Scientist: The target is an ArsR/SmtB family metalloregulator, a transcription factor from Pelagibacterium, with this sequence: MIRKTLMLSGTQLNSLAEVFRLLGDPNRLRIVMYCMDDPKSVGNIAEKLGLSQTLVSQHLRLLRGARIVVGKRQAKNVFYSVADDHVGGMIVDMVTRVKEGALLVDDVKIRVRPI

The starting design is a 73-residue minibinder: PPADEEEIEEIVRRLEEIFAEVGAPISRLTRRIIAYMVRREFERNPNATAEEVFEEVKRKFEPFLPVLRELRQ

The two are predicted to dock like this:
């Protein structure tokens, strides 16, 4: 039985599936997480993640096309940030779910982690 | 503004302060995500107290703090 609450157009469903496909790449996921902090240039991302600027630009083009990130031009550079709070919240939830799977007994090792 | 909006803002401020104290100050973009998570938690559990929402969002966000710290360095 088809749920009435899942009333997406075919175009909407394809767009949603594309978001998950793009986030299923470890390097793209790292880029998005980095963009959840402060806005980042291609140079910032490439240097931080140890990737070429060409590869980072290609990933950002895909992420921007799927509206996972947004770009804002400032002078000679474009700075990228996560597109909205839903994407950000989903990623935080997924990270926490992964960590909870490793720490089901409420291990204090996570609560006391000095920098 | 509704009382729950003021309550949401207070919870977000408390989270922001705690995270800054442990060396993980949050940006404006991250602050918005935390605010979204606070609002979502009240919607999920309408009977939750402000303290219960604070603790739940803190627990959900804390595993992400090491990611932020590493990414900043």
């Amino acid at each position: 039985m088809i749920r009435k609450t899942l009333m997406l157009s075919g175009t909407q469903l394809n767009s949603l599936a594309e978001v998950f496909r793009l986030l299923g790449d470890p390097n793209r996921l790292r880029i998005v997480m980095y963009c959840m902090d402060d806005p980042k240039s291609v140079g910032n991302i490439a240097e931080k993640l140890g990737l070429s600027q060409t590869l980072v630009s290609q990933h950002l083009r895909l992420l921007r096309g799927a509206r996972i990130v947004v770009g804002k031009r400032q002078a000679k550079n474009v700075f990228y940030s996560v597109a909205d709070d839903h994407v950000g919240g989903m990623i935080v939830d997924m990270v926490t779910r992964v960590k909870e799977g490793a720490l089901l007994v409420d291990d204090v090792k996570i609560r006391v982690r000095p920098i | 503004p509704p009382a729950d909006e003021e309550e949401i803002e207070e919870i977000v401020r408390r989270l922001e302060e705690i995270f800054a104290e442990v060396g993980a100050p949050i940006s404006r973009l991250t602050r918005r995500i935390i605010a979204y998570m606070v609002r979502r938690e009240f919607e999920r559990n309408p009977n939750a107290t402000a303290e219960e929402v604070f603790e739940e969002v803190k627990r959900k966000f804390e595993p992400f703090l090491p990611v932020l710290r590493e990414l900043r360095q």

How does it sit on the target?

Colleague: The structures and binding outcomes are all predictions, with no experiment behind them. The binder uses mainly its second and third helices. From helix 2, Leu29, Ile33, Tyr36 and Met37 rest on the target, while Arg32 and Arg40 form salt bridges with target Asp85 and Asp93. From helix 3, Phe61 and Phe64 cover a hydrophobic patch formed by target Met33, Met36, Val92 and Val95. Near the binder's end, Leu71 lies against target Met33 and Tyr34, and Arg72 pairs with target Asp37.

Scientist: After L68Q, does the binder attach better than the starting design, our reference?

Colleague: No, it is predicted to attach less well. Binder Leu68, in helix 3, only grazes target Asp37, yet with glutamine no reliable placement emerges. That faint contact doesn't explain the loss; perhaps leucine helps hold the binder's own helices together.

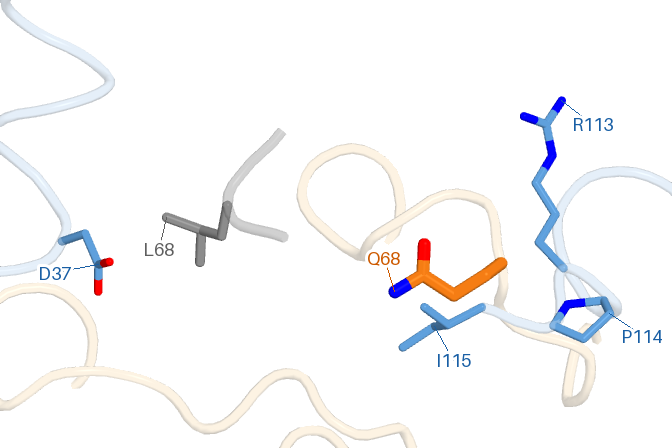
L68Q overlaid on the earlier pose, with the old side chain gray, the new one orange and target residues, including Asp37 and Arg113, blue. Dashes in these pictures mark polar contacts in a single prediction; the text goes by what most predictions agree on, which may be fewer bonds.

Scientist: Does the L29F candidate bind more tightly than the reference?

Colleague: No, about as tightly in the prediction, so it isn't kept. Binder Leu29, in helix 2, touches target Asp38, Pro39 and Ser81. Phenylalanine retains the last two, and binder Ser27 loses its hydrogen bond to the backbone of target Asp37. The larger ring brings no evident benefit.

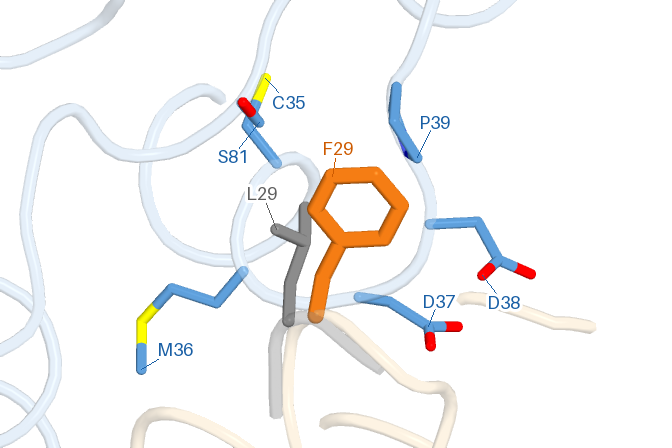
L29F beside target Asp37, Asp38, Pro39 and Ser81.

Scientist: Does R69T bind more poorly, more strongly or comparably?

Colleague: Predicted binding is comparable, and the reference stays. Neither arginine nor threonine at this helix 3 position makes a lasting contact with the target, which probably explains the indifference.

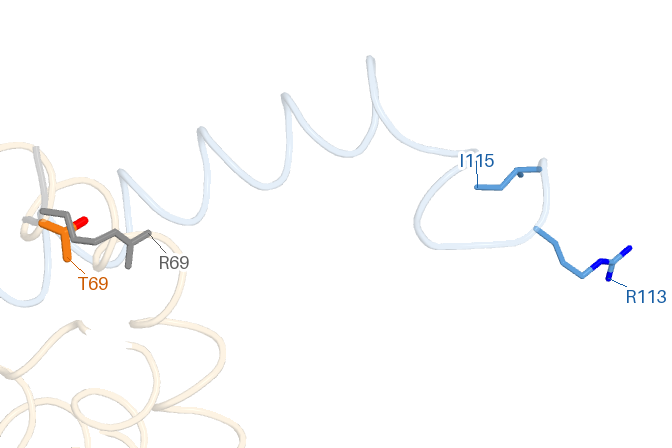
R69T with target Arg113 and Ile115.

Scientist: Is Y36D a favourable substitution?

Colleague: No, it is predicted to be unfavourable. Binder Tyr36, in helix 2, lies against target Asp85, His86 and Gly89. With aspartate, the binder has no dependable docked position. Losing the broad ring and putting a negative charge near target Asp85 could both contribute.

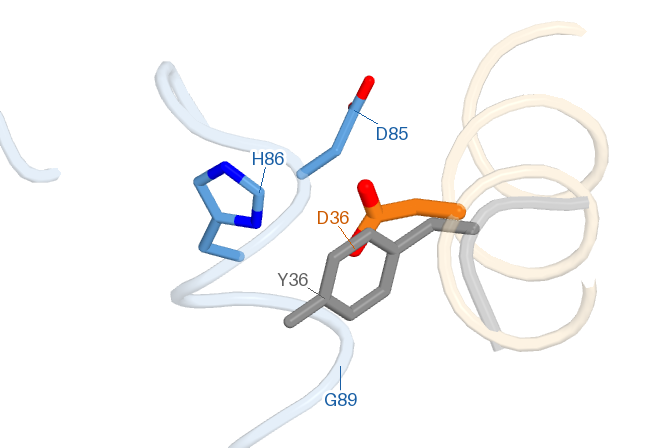
Y36D with target Asp85, His86 and Gly89.

Scientist: After F61R, how well does the binder bind?

Colleague: Less well than before, by prediction. Binder Phe61, in helix 3, rests on target Val92, and the arginine candidate cannot be placed with confidence. A charged group is presumably a poor partner for that nonpolar surface.

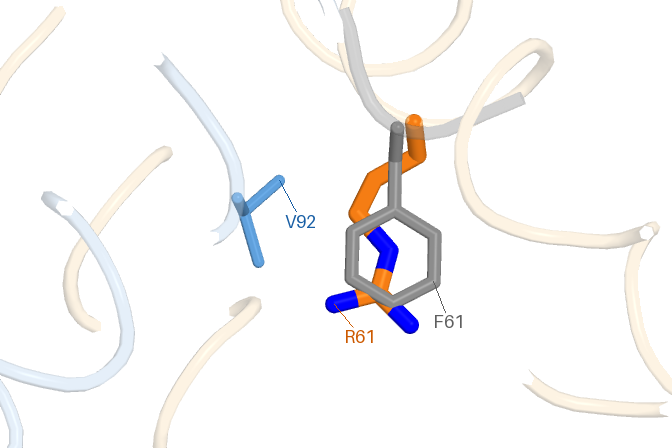
F61R with target Val92.

Scientist: Does the binder attach better after F64M?

Colleague: No, it is expected to attach about as before, so phenylalanine stays. Binder Phe64 reaches target Met33, Met36, Val92 and Val95, whereas methionine reaches only the valines. Meanwhile binder Leu29 trades target Pro39 for Met36 and Val82. A long, flexible hydrophobic side chain seems an adequate substitute for the ring.

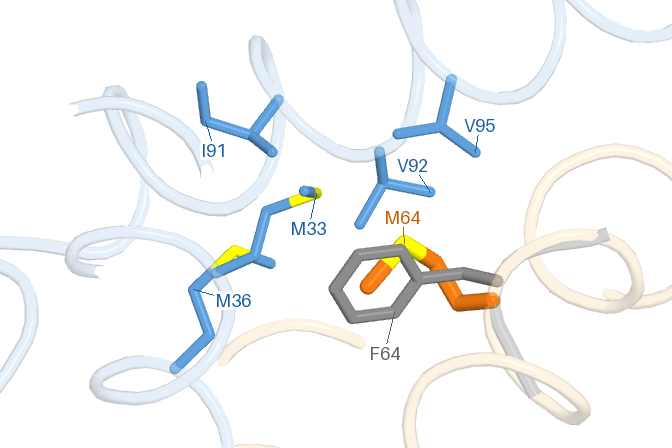
F64M among target Met33, Met36, Val92 and Val95.

Scientist: Does L29I bind more tightly than the reference?

Colleague: Yes, it is predicted to bind more tightly, and it becomes the reference. Isoleucine keeps target Ser81 and exchanges Asp38 and Pro39 for Met36. Binder Arg32 gains a hydrogen bond to the backbone of target Val82, while binder Ser27 loses its bond to target Asp37. Isoleucine branches closer to the backbone than leucine, which may seat this end of helix 2 better. Since phenylalanine made little difference, shape seems to matter more than bulk.

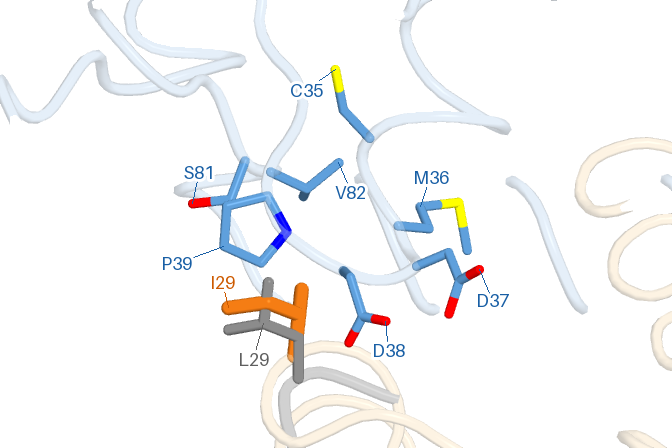
L29I with target Met36, Pro39, Ser81 and Val82.

Scientist: Is binding with R59Y poorer, stronger or comparable?

Colleague: It is computed to be comparable, so arginine stays. Binder Arg59, in helix 3, forms a salt bridge with target Glu100. Tyrosine hydrogen-bonds to that glutamate and leans on target Thr96, apparently an even exchange.

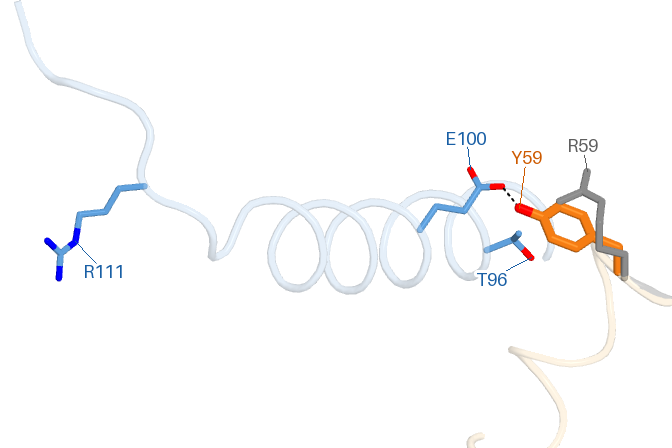
R59Y with target Thr96, Glu100 and Arg111.

Scientist: Is F64V favourable for binding?

Colleague: No, the prediction is strongly unfavourable. Valine keeps target Val92 and Val95 but loses Met33 and Met36. Binder Arg32 also loses its bond to target Val82, although binder Ser27 regains its bond to target Asp37. Methionine at position 64 gave up the same two partners without harm in the earlier background, so their loss alone is no explanation. Valine may be too short to fill the space, and it is also less suited to a helix.

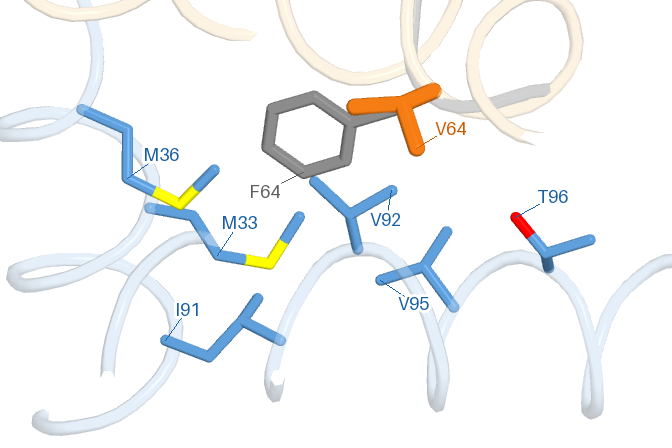
F64V among target Met33, Met36, Val92 and Val95.

Scientist: How well does the binder bind after L71V?

Colleague: It is expected to bind less well. Binder Leu71, at the end of helix 3, contacts target Met33 and Tyr34, and its backbone hydrogen-bonds to target Lys48. Valine touches target Tyr34 and Asp37, losing both Met33 and the hydrogen bond. The shorter side chain probably lacks the reach.

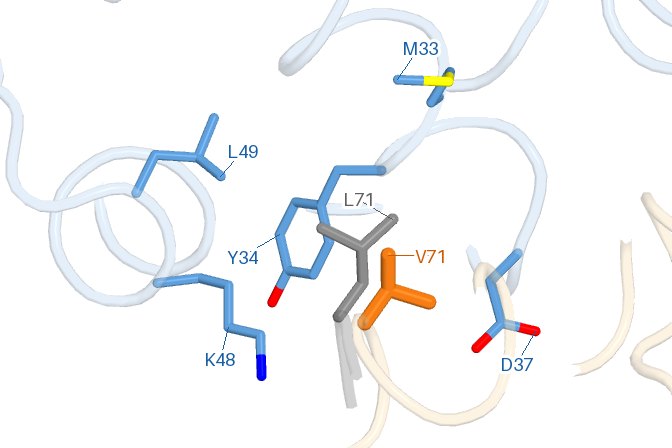
L71V with target Met33, Tyr34, Asp37 and Lys48.

Scientist: After R72Y, does the binder attach better?

Colleague: No, it is modelled as attaching less well. Binder Arg72, in the terminal loop, lies against target Asp37 and forms a salt bridge with it. Tyrosine finds no stable partner, and the backbone of binder Glu70 loses its hydrogen bond to target Lys48. The charge pair may be what tethers this end.

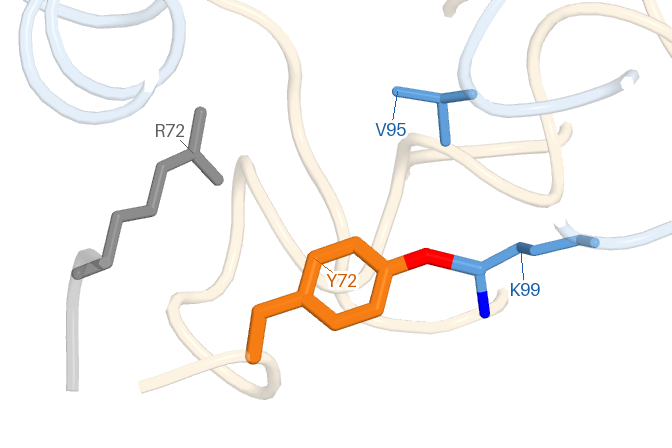
R72Y with target Val95 and Lys99, the old binder overlaid on the new pose.

Scientist: Does L71M bind more tightly than the reference?

Colleague: Yes, more tightly in the prediction, so the reference now carries L29I/L71M. Like leucine, methionine contacts target Met33 and Tyr34 and makes the backbone hydrogen bond to Lys48, so the contacts don't account for the gain. Its longer, flexible chain may fit the surface more closely, which would agree with the loss for the shorter valine.

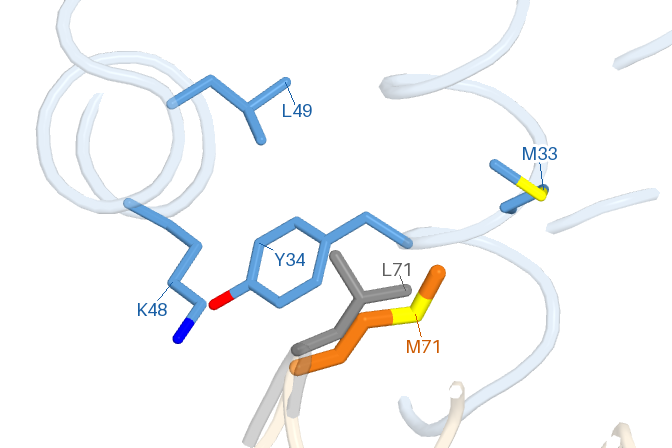
L71M with target Met33, Tyr34, Lys48 and Leu49.

Scientist: On this reference, does L68Q bind more poorly, more strongly or comparably?

Colleague: It is predicted to bind far more poorly. Binder Leu68 now rests against target Asp37, and glutamine again leaves the binder without a trustworthy placement. A loss in both backgrounds suggests that leucine's nonpolar character matters, even beside an acidic target residue.

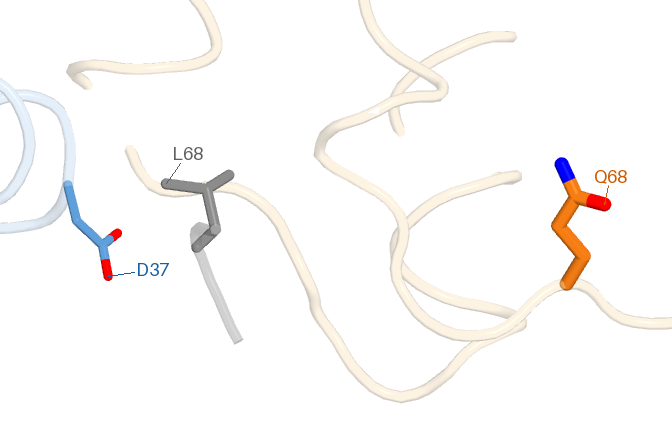
L68Q overlaid on the earlier pose, with target Asp37.

Scientist: Is F61K a favourable substitution?

Colleague: No, it is computed to be very unfavourable. Binder Phe61 covers target Val92, whereas lysine yields no convincing complex. Both lysine and arginine have long hydrocarbon stems, but these apparently cannot make up for losing the ring and adding a charge.

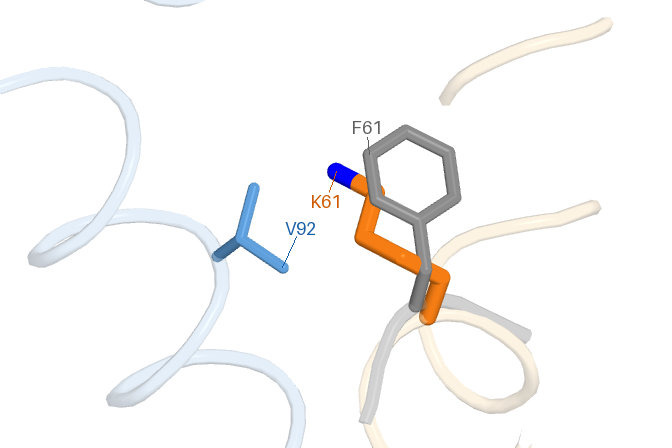
F61K overlaid on the earlier pose, with target Val92.

Scientist: After R72H, how well does the binder bind?

Colleague: Far less well, according to the prediction. Histidine touches target Asp37 and hydrogen-bonds to it, but arginine's salt bridge is gone, as is the backbone bond from binder Met71 to target Lys48. Histidine is shorter and mostly uncharged at neutral pH. Together with the tyrosine result, this suggests that the position needs arginine's charge, its reach or both.

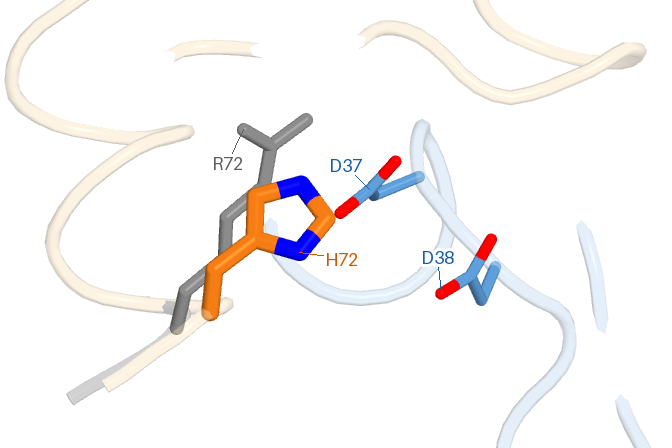
R72H with target Asp37 and Asp38.

Scientist: Does the binder attach better after P63I?

Colleague: Yes, it is predicted to attach far better, and this candidate becomes the reference. Binder Pro63, in helix 3, touches target Thr96 and Lys99; isoleucine keeps both and adds Glu100. Binder Met37 gains contact with target Gly89, binder Val67 with target Val95, and binder Lys60 forms a salt bridge with target Asp93. Backbone hydrogen bonds from binder Lys60 to target Thr96 and from binder Glu70 to target Lys48 are lost. Proline lacks the amide hydrogen that a regular helix uses, so replacing it may let the helix settle better while adding nonpolar surface.

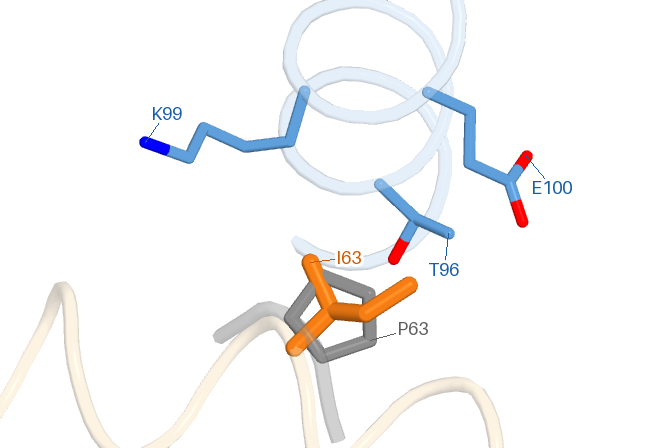
P63I with target Thr96, Lys99 and Glu100.

Scientist: Does L68E bind more tightly than the reference?

Colleague: No, it is predicted to bind less tightly, so leucine stays. Where binder Leu68 rests on target Asp37, glutamate touches target Tyr34 and brings its negative charge close to that aspartate. Binder Arg69 gains a backbone hydrogen bond to target Lys48, evidently too little to compensate. Repulsion may contribute, but neutral glutamine also fares badly, so losing the hydrophobic side chain is the likelier common cause.

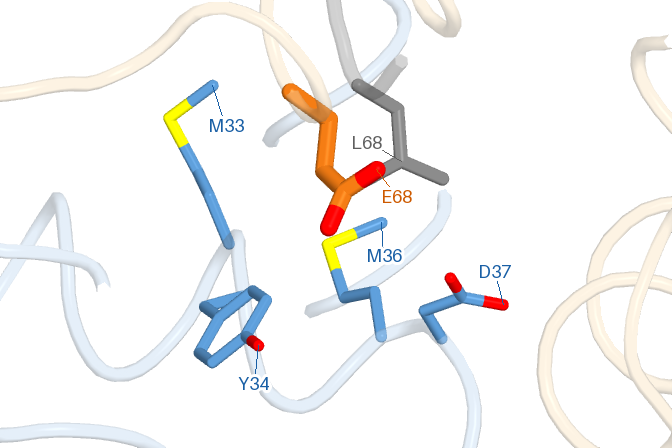
L68E with target Met33, Tyr34, Met36 and Asp37.

Scientist: Which design is best overall?

Colleague: The one carrying L29I/P63I/L71M. It is predicted to bind far better than the start, with a confidently modelled interface. Its sequence is: PPADEEEIEEIVRRLEEIFAEVGAPISRITRRIIAYMVRREFERNPNATAEEVFEEVKRKFEIFLPVLREMRQ

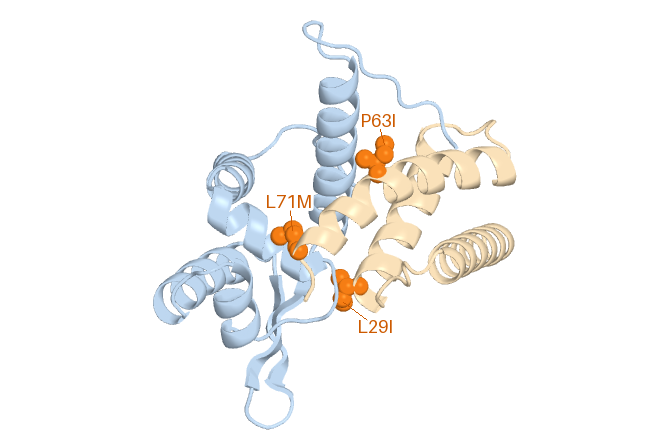
The whole final complex, with the target pale blue, the binder pale orange and the side chains changed by L29I/P63I/L71M as orange spheres.

Scientist: What does this target want from a binder?

Colleague: The predictions favour a hydrophobic centre over target Met36, Val92 and Val95, with phenylalanine at binder position 61 and phenylalanine or methionine at 64. Around it, they favour isoleucine at 29 against target Met36 and Ser81, isoleucine in place of proline at 63, and methionine at 71 against target Met33 and Tyr34. Binder Tyr36 and Leu68 are worth keeping.

They also favour positive side chains facing the target's acidic residues, most clearly binder Arg72 with target Asp37. Binder Arg32, Arg40 and Lys60 form similar pairs, though no substitution tests them, while positions 59 and 69 tolerate the replacements tried. The things to avoid on the binder are a positive charge at 61, a short valine at 64 or 71, aspartate at 36, a polar or acidic residue at 68, and trading arginine at 72 for a ring.